Biochemist: A phenylalanine on a loop of our target, a DUF192 domain-containing protein, sits among the heavy-chain side chains of an antibody Fv.

The target is: MTPSVVLEPGGVVLATRVRRARTLRERTRGLVGAPELVPGECLWIERPAHSLPGDAVHTFGMRYAVDVLFCDRDGGVRHVIHGLRPGRVSRFVPGARYVLELPAGTLDNDLAPGGRIIID

The starting Fv is: VH: EVQLVESGGGLVRPGRSLRLSCTVSGFTFSDYFMSWVRQAPGKGLEWISFITSKAYGLTKEYAASVKGRFTISRDDSKNIAYLQMNSLKTEDTAVYYCTRLGIRLDIEESAPYMDVWGQGTTVTVSS VL: DIQMTQSPSSLSASVGDRVTITCRTSQDVSNFLAWYQQKPGKAPKLLIFDADYLQTGVPSRFSGSGSGTVFTLTISSLQPEDFAAYYCQQHNDLPWTFGQGTRLEIK

Folding the sequences together gives this model.
């Protein structure tokens, strides 16, 4: 069963299908070589507690843009990137434990740090 | 001191193959992306290929002019990047530079830039 | 592919002059525009990337500006060592492409 990924406050459903990247290999590959994310889908990446600058999100090998949500270990939203284009590296976000990659345009343009994601 | 040293250039006949090496020192090679750029005699610069680091998936990209004929690779244990050039044509005659790609992590999104260049190795393809 | 056009193609100037070189792109490249200097028989040297970010070790007389499709490189007070070829390069989209170059010569 695939739970919903929900942004609180507000109850906004961000995704109903979740791809997980847990192993080092999965985290390194991300979306490379995988089918393009469709509406309602996200990639959920768990980062090591001691993440380094080289753990920044990237889009090398991709052909489409993604929205990116950086979260702490409790699901608190720390940073948001709208429409990270192919061939890019994001800023390094210290303390991010979880990263969600979603189809570009999924995140509200007014979304700012704050709030919390919950898997429901 | 950061150094990139190309080798393996020379005179070859059309249709033959050549392998260029880029030996690096003065930085942690495995952390960096690498690229090749060429410059034909009296002409401008043409990007050929790049390869990301292992942490970024070892992704390879090619210019249309060389795709299917050239292969970029790297051996992090030896601090060497390679360009395998097959089916060489006279229009491949150029000085070939390897370049290191820098990336900023302090801005919202970064695109790689060519921050360090080697001195180049000359490839001449002639009958 | 994004076409890059530099103007002028060549330029004569005197030591102490202010020089401006323009790069026009066929498509919006945001701020992902770099400038290189190349002296005869030498490899290119990065001067500026991200339109206006000066590379470490490059003299402050070099500056860049622009965004989108029009960019400039300015040398505020030309020195003897600045006589070289200059290239713009977009690093926004693959394939990365270079301008045709501007040759800066001593008057």
């Amino acid at each position: 069963m695939t739970p919903s990924v929900v942004l609180e406050p507000g109850g906004v459903v961000l995704a109903t299908r979740v791809r997980r990247a847990r192993t080092l290999r999965e985290r390194t590959r991300g979306l490379v070589g995988a089918p393009e994310l469709v509406p309602g889908e996200c990639l959920w990446i768990e980062r090591p507690a001691h993440s380094l600058p080289g753990d920044a999100v990237h889009t090398f090998g991709m052909r489409y843009a993604v929205d990116v949500l950086f979260c702490d270990r409790d699901g608190g939203v720390r940073h948001v990137i709208h429409g990270l284009r192919p061939g890019r590296v994001s800023r390094f976000v210290p303390g991010a434990r979880y990263v969600l990659e979603l189809p570009a345009g999924t995140l509200d343009n007014d979304l700012a740090p704050g709030g919390r994601i919950i898997i429901d | 001191e950061v150094q990139l040293v190309e080798s393996g250039g020379g005179l070859v006949r059309p249709g033959r193959s050549l392998r260029l090496s880029c030996t690096v020192s003065g930085f942690t090679f495995s952390d960096y992306f690498m690229s090749w750029v060429r410059q034909a005699p009296g002409k401008g610069l043409e990007w050929i290929s790049f390869i990301t680091s292992k942490a970024y998936g070892l992704t390879k990209e090619y210019a249309a002019s060389v795709k299917g004929r050239f292969t970029i690779s790297r051996d992090d244990s030896k601090n060497i990047a390679y360009l395998q050039m097959n089916s060489l044509k006279t229009e491949d005659t150029a000085v070939y530079y390897c370049t290191r790609l820098g990336i900023r992590l302090d801005i919202e999104e970064s695109a790689p830039y060519m921050d360090v260049w080697g001195q180049g190795t000359t490839v001449t393809v002639s009958s | 592919d994004i076409q890059m056009t530099q103007s002028p193609s060549s330029l004569s100037a005197s030591v102490g002059d202010r020089v401006t070189i323009t790069c026009r792109t066929s498509q919006d490249v945001s701020n992902f525009l770099a400038w290189y200097q190349q002296k005869p028989g030498k490899a290119p040297k990065l001067l500026i990337f991200d339109a206006d970010y000066l590379q470490t070790g490059v003299p402050s007389r070099f500056s860049g500006s622009g965004s989108g499709t029009v960019f400039t490189l300015t040398i505020s007070s030309l020195q003897p060592e600045d006589f070289a070829a200059y290239y713009c390069q977009q690093h926004n989209d693959l394939p990365w492409t270079f301008g045709q170059g501007t040759r800066l010569e001593i008057k």

How do they meet?

Structural biologist: These structures and binding effects are a prediction model's educated guesses, with nothing measured. Numbering is sequential along each chain; H: and L: mark the binder's heavy and light chains, and unprefixed residues are the target's. Your phenylalanine is Phe60, surrounded by H:Phe33, H:Phe50, H:Thr52, H:Tyr56, H:Thr59 and H:Pro112. CDR-H3 makes backbone hydrogen bonds with Val89, Arg91 and Phe92, while the light chain meets Arg85 and Arg88.

Biochemist: Should I prioritize H:isoleucine 103 to valine, H:isoleucine 107 to valine and L:phenylalanine 32 to tyrosine together?

Structural biologist: Yes, predicted binding rises, making this the incumbent, the design we build on. The substituted residues keep their respective contacts with Val89, Arg91 and Arg88. Elsewhere, H:Glu108 gains a salt bridge to Arg91, and H:Glu109 engages Arg85 as L:Asp93 releases it. No single substitution can take the credit.

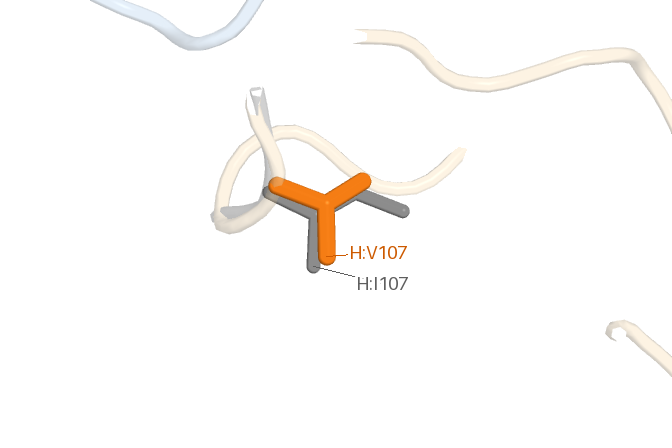
H:isoleucine 107 to valine, old side chain gray and new orange, with no target residue (blue in other close-ups) near enough to draw. Here and below, any dashes link polar atoms that lie close in one sampled model; only those that persist from model to model count as bonds in the text.

Biochemist: Would H:tyrosine 56 to phenylalanine bind better or worse than the incumbent?

Structural biologist: About the same, by prediction, so tyrosine stays. The ring loses Gly54 but still rests against His58, Phe60 and Val89, suggesting the hydroxyl adds little.

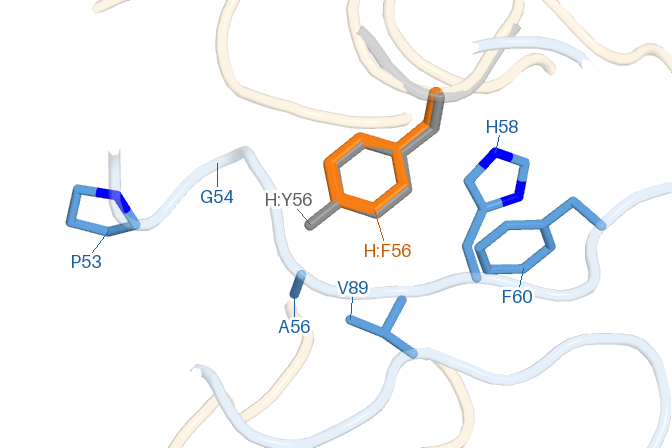
H:tyrosine 56 to phenylalanine, beside Gly54, His58, Phe60 and Val89.

Biochemist: What is the impact of H:serine 110 to glycine with L:asparagine 92 to leucine?

Structural biologist: Strongly negative, the model predicts. Both keep their backbone hydrogen bonds, but leucine cannot reproduce asparagine's side-chain bonds to Arg85 and Arg88. Those arginines switch their salt bridges from H:Glu109 to L:Asp93. The rearranged polar network or a floppier loop could be responsible.

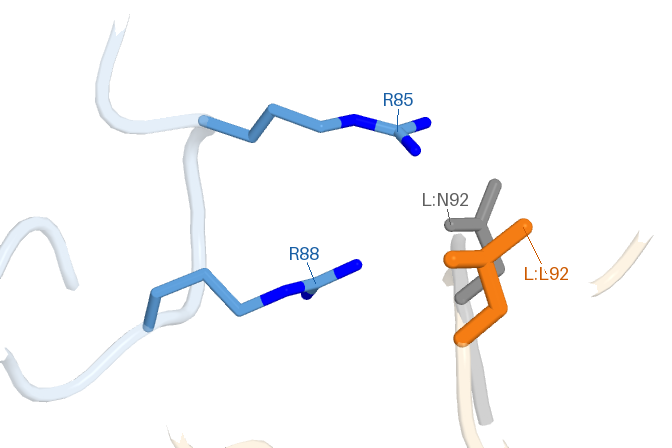
L:asparagine 92 to leucine, with Arg85 and Arg88.

Biochemist: Should I prioritize combining H:phenylalanine 33 to tyrosine, H:proline 112 to leucine and L:serine 30 to threonine?

Structural biologist: No, expected binding falls sharply. H:Tyr33 and H:Leu112 still touch Phe60, but position 33 loses Val89, and L:Thr30 lacks serine's hydrogen bond to Arg85. H:Thr52 and H:Tyr56 both leave Phe60, so disturbed packing around that ring may contribute.

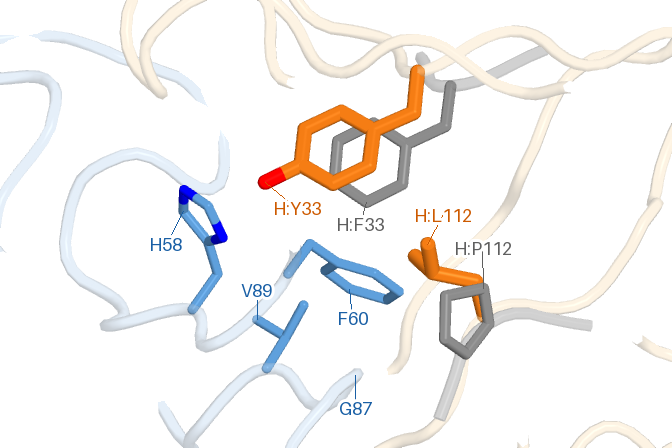
H:phenylalanine 33 to tyrosine and H:proline 112 to leucine, near His58, Phe60 and Val89.

Biochemist: Is H:glutamate 108 to tryptophan better or worse?

Structural biologist: Worse than the incumbent, as modelled. The indole lies against Phe70, His79, Arg91 and Val93, but gives up the His79 hydrogen bond and both the salt bridge and backbone bond to Arg91. Broader packing apparently cannot repay those polar losses.

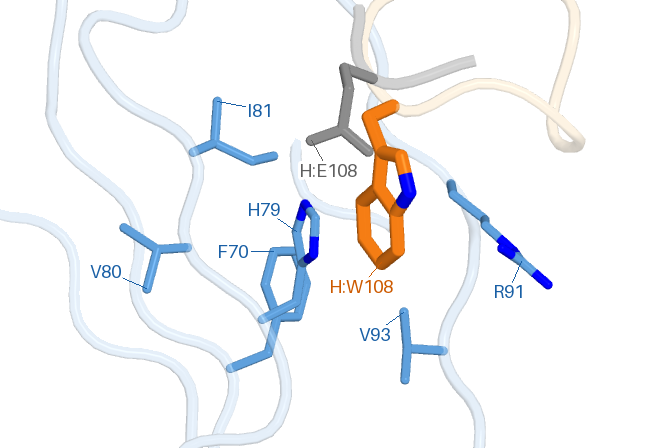
H:glutamate 108 to tryptophan, among Phe70, His79, Arg91 and Val93.

Biochemist: How would you describe the impact of H:serine 110 to tyrosine?

Structural biologist: Negative, most likely, going by the prediction. Tyrosine keeps the backbone bond to Val89 and adds side-chain contact there, but the binder shifts, separating H:Phe33 and H:Thr52 from Phe60. The original pose seems to lack room for the ring.

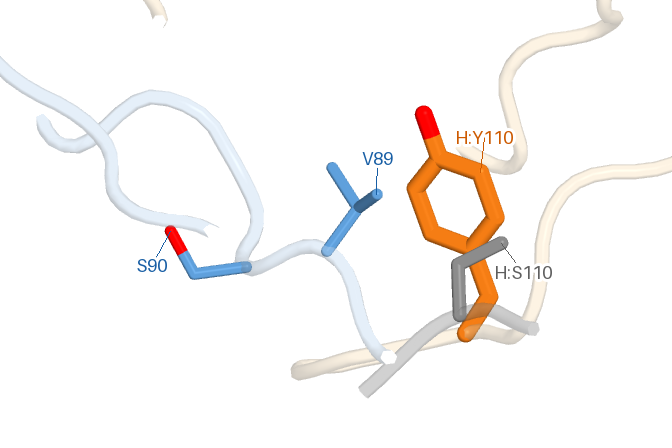
H:serine 110 to tyrosine, next to Val89 and Ser90.

Biochemist: Does H:phenylalanine 33 to tryptophan with H:serine 110 to aspartate deserve priority?

Structural biologist: No, computed binding drops steeply. Tryptophan adds His58 to its Phe60 and Val89 contacts, and aspartate preserves the Val89 backbone bond. However, H:Thr52 and H:Tyr56 lose Phe60. The added bulk, the added charge or both might be at fault.

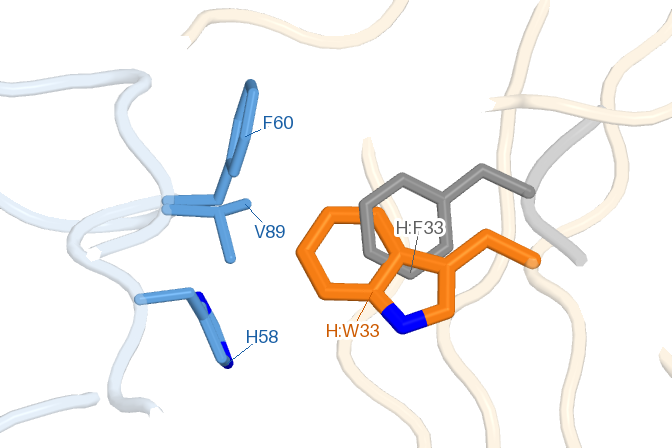
H:phenylalanine 33 to tryptophan, with His58, Phe60 and Val89.

Biochemist: How does H:tyrosine 56 to phenylalanine plus H:valine 103 to alanine compare with the incumbent?

Structural biologist: It is predicted to bind far worse. Alanine still reaches Val89, but H:Phe56 trades Gly54, Phe60 and Val89 for Pro53, Ala56 and Val57. Since phenylalanine alone is neutral, I suspect the smaller side chain at H:103, by itself or in this pairing.

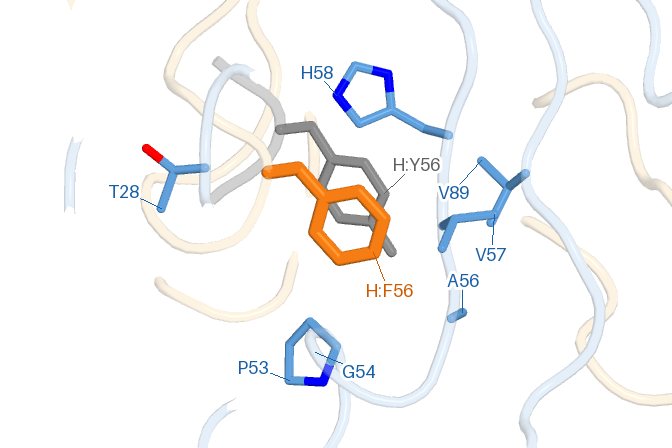
H:tyrosine 56 to phenylalanine, alongside Pro53, Ala56, Val57 and His58.

Biochemist: What effect does H:phenylalanine 33 to tyrosine have with H:leucine 105 to isoleucine?

Structural biologist: A large negative one, in the model. H:Tyr33 retains Phe60 and Val89. Leucine touches Pro53 and bonds to Phe92's backbone, whereas isoleucine finds no lasting contact. Branching nearer the backbone may fit poorly, though the tyrosine could share the blame.

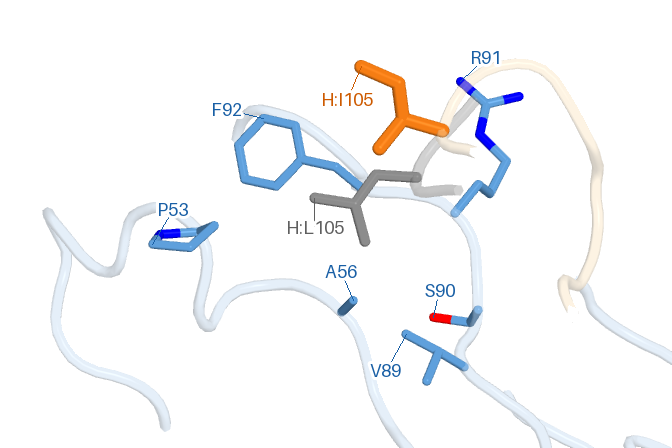
H:leucine 105 to isoleucine, near Pro53, Arg91 and Phe92.

Biochemist: Should I prioritize H:leucine 105 to aspartate?

Structural biologist: No, predicted binding falls a long way. The Pro53 contact and Phe92 backbone bond disappear, and H:Thr52 and H:Tyr56 come off Phe60. Leucine's hydrophobic side chain probably anchors the loop in a way a short carboxylate cannot.

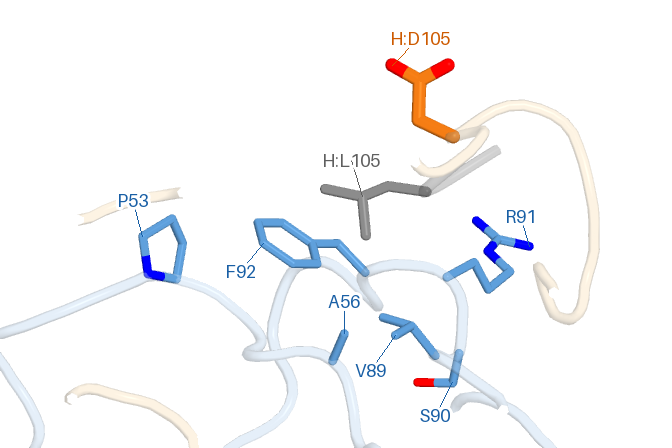
H:leucine 105 to aspartate, with Pro53, Val89 and Phe92.

Biochemist: Would H:glutamate 108 to aspartate bind better or worse?

Structural biologist: Better, by prediction, and it becomes the incumbent. Aspartate keeps the His79 hydrogen bond and Arg91 salt bridge while adding contact with Ile81. Its backbone bond to Arg91 goes, but H:Asp106 gains one. The shorter acid seems to deliver the same charge with a closer fit.

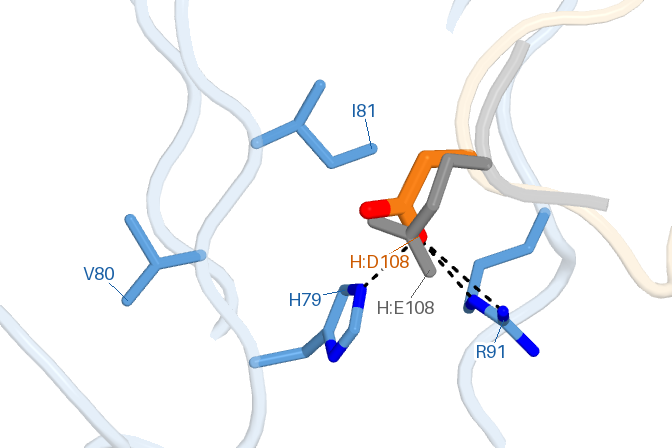
H:glutamate 108 to aspartate, beside His79, Ile81 and Arg91.

Biochemist: What is the impact of H:valine 107 to glutamate with H:glutamate 109 to tryptophan?

Structural biologist: The expected impact is negative. H:Glu107 only grazes Arg91, without valine's backbone bond. Tryptophan stays against Leu84 and Arg88 but forfeits the salt bridges to Arg85 and Arg88, and the binder repositions. Losing that charge pairing is a plausible contributor.

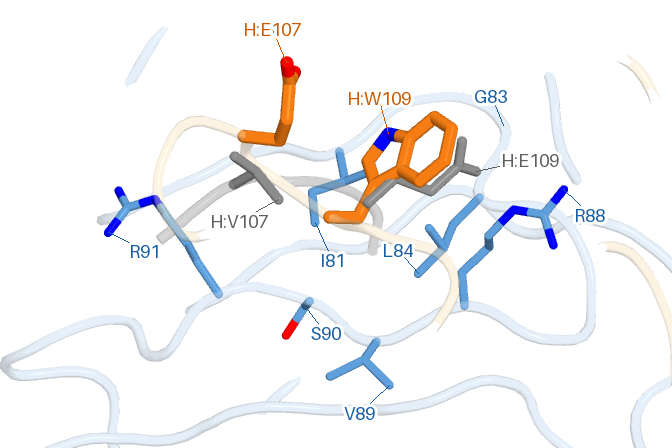
H:valine 107 to glutamate and H:glutamate 109 to tryptophan, with Leu84, Arg88 and Arg91.

Biochemist: Should I prioritize a variant with H:threonine 59 to leucine, H:valine 107 to tyrosine and L:asparagine 92 to histidine?

Structural biologist: No, modelled binding falls. Leucine keeps Phe60 and adds Val32, while tyrosine preserves the Arg91 backbone bond. Histidine moves the side-chain hydrogen bond from Arg88 to Arg85, and H:Glu109 loses its Arg88 salt bridge. A looser hold on Arg88 may outweigh the extra packing.

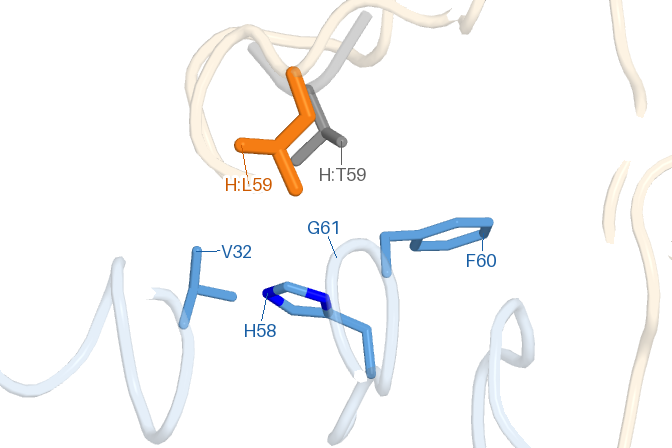
H:threonine 59 to leucine, near Val32 and Phe60.

Biochemist: Is H:glycine 57 to proline with H:valine 107 to leucine better or worse?

Structural biologist: Worse than the incumbent, as computed. Where glycine just brushes Thr28, proline meets Thr28, Arg29 and His58. Leucine keeps the Arg91 backbone bond. But H:Thr52 loses Phe60 and H:Tyr56 loses His58, perhaps because proline constrains CDR-H2, though its effect isn't isolated.

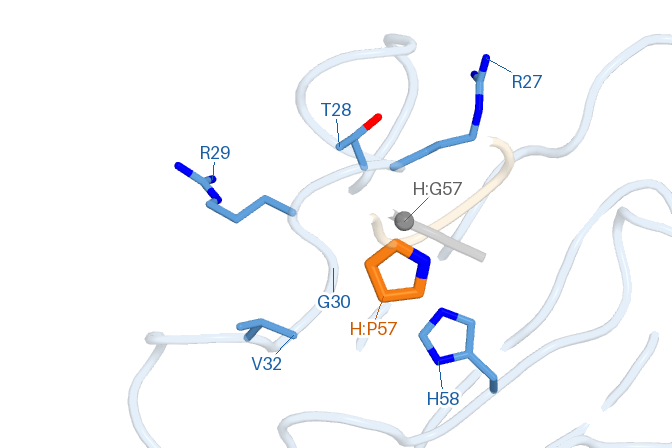
H:glycine 57 to proline, with the old binder overlaid on the new pose, near Thr28, Arg29 and His58.

Biochemist: How would you describe the impact of H:phenylalanine 33 to methionine with H:glycine 57 to alanine?

Structural biologist: Positive, the model suggests, so this is the new incumbent. Methionine keeps Phe60 while releasing Val89, alanine settles against Thr28 and Arg29, and L:Asn92 regains a hydrogen bond to Arg85. A flexible partner for Phe60, the added methyl group or both could help.

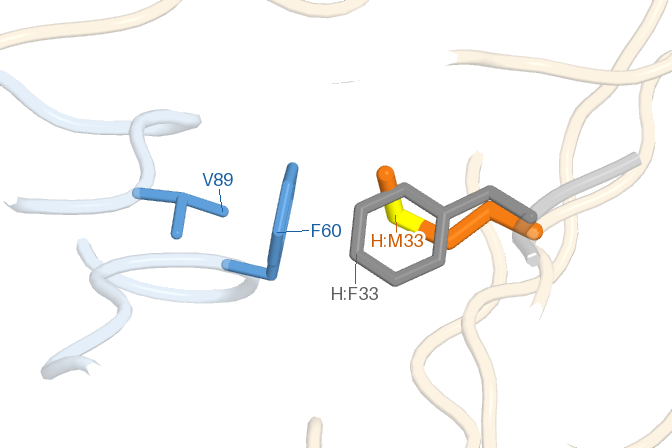
H:phenylalanine 33 to methionine, with Phe60 and Val89.

Biochemist: Which design is best overall?

Structural biologist: That one, predicted to bind far better than the start, with a confidently modelled interface. It carries H:Met33, H:Ala57, H:Val103, H:Val107, H:Asp108 and L:Tyr32.

Its sequence is: VH: EVQLVESGGGLVRPGRSLRLSCTVSGFTFSDYMMSWVRQAPGKGLEWISFITSKAYALTKEYAASVKGRFTISRDDSKNIAYLQMNSLKTEDTAVYYCTRLGVRLDVDESAPYMDVWGQGTTVTVSS VL: DIQMTQSPSSLSASVGDRVTITCRTSQDVSNYLAWYQQKPGKAPKLLIFDADYLQTGVPSRFSGSGSGTVFTLTISSLQPEDFAAYYCQQHNDLPWTFGQGTRLEIK

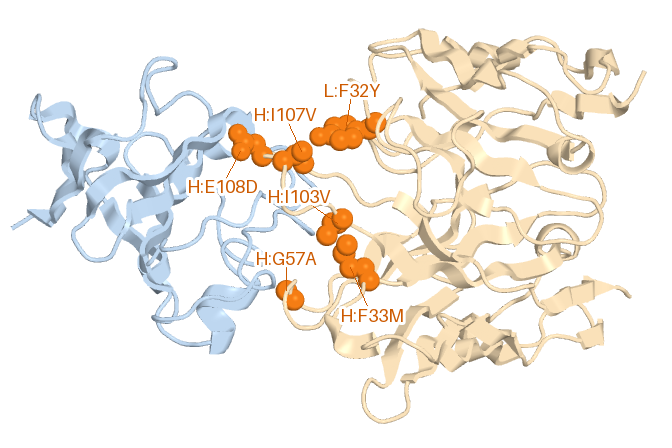
The final complex, target pale blue and binder pale orange, with side chains that differ from the start as orange spheres.

Biochemist: So what does this target want from a binder?

Structural biologist: The predictions favor enclosing Phe60 in largely nonpolar surface from H:Met33, H:Phe50, H:Thr52, H:Thr59, H:Pro112 and an aromatic ring at H:56, with small H:Ala57 against Thr28 and Arg29. Along CDR-H3 they favor valine at H:103 against Val89, leucine at H:105 against Pro53, and backbone pairing through H:Leu105, H:Val107 and H:Ser110. The basic patch suits polar partners: a short acid at H:108 for His79 and Arg91, and H:Glu109 with L:Asn92 for Arg85 and Arg88.

They disfavor aspartate at H:105 and bulky aromatics at H:108 or H:110. Larger aromatics at H:33, proline at H:57 and alanine at H:103 look risky, though they appear only in combinations. Above all, they argue against buying new contacts at the cost of the packing around Phe60 or the salt bridges to the arginines.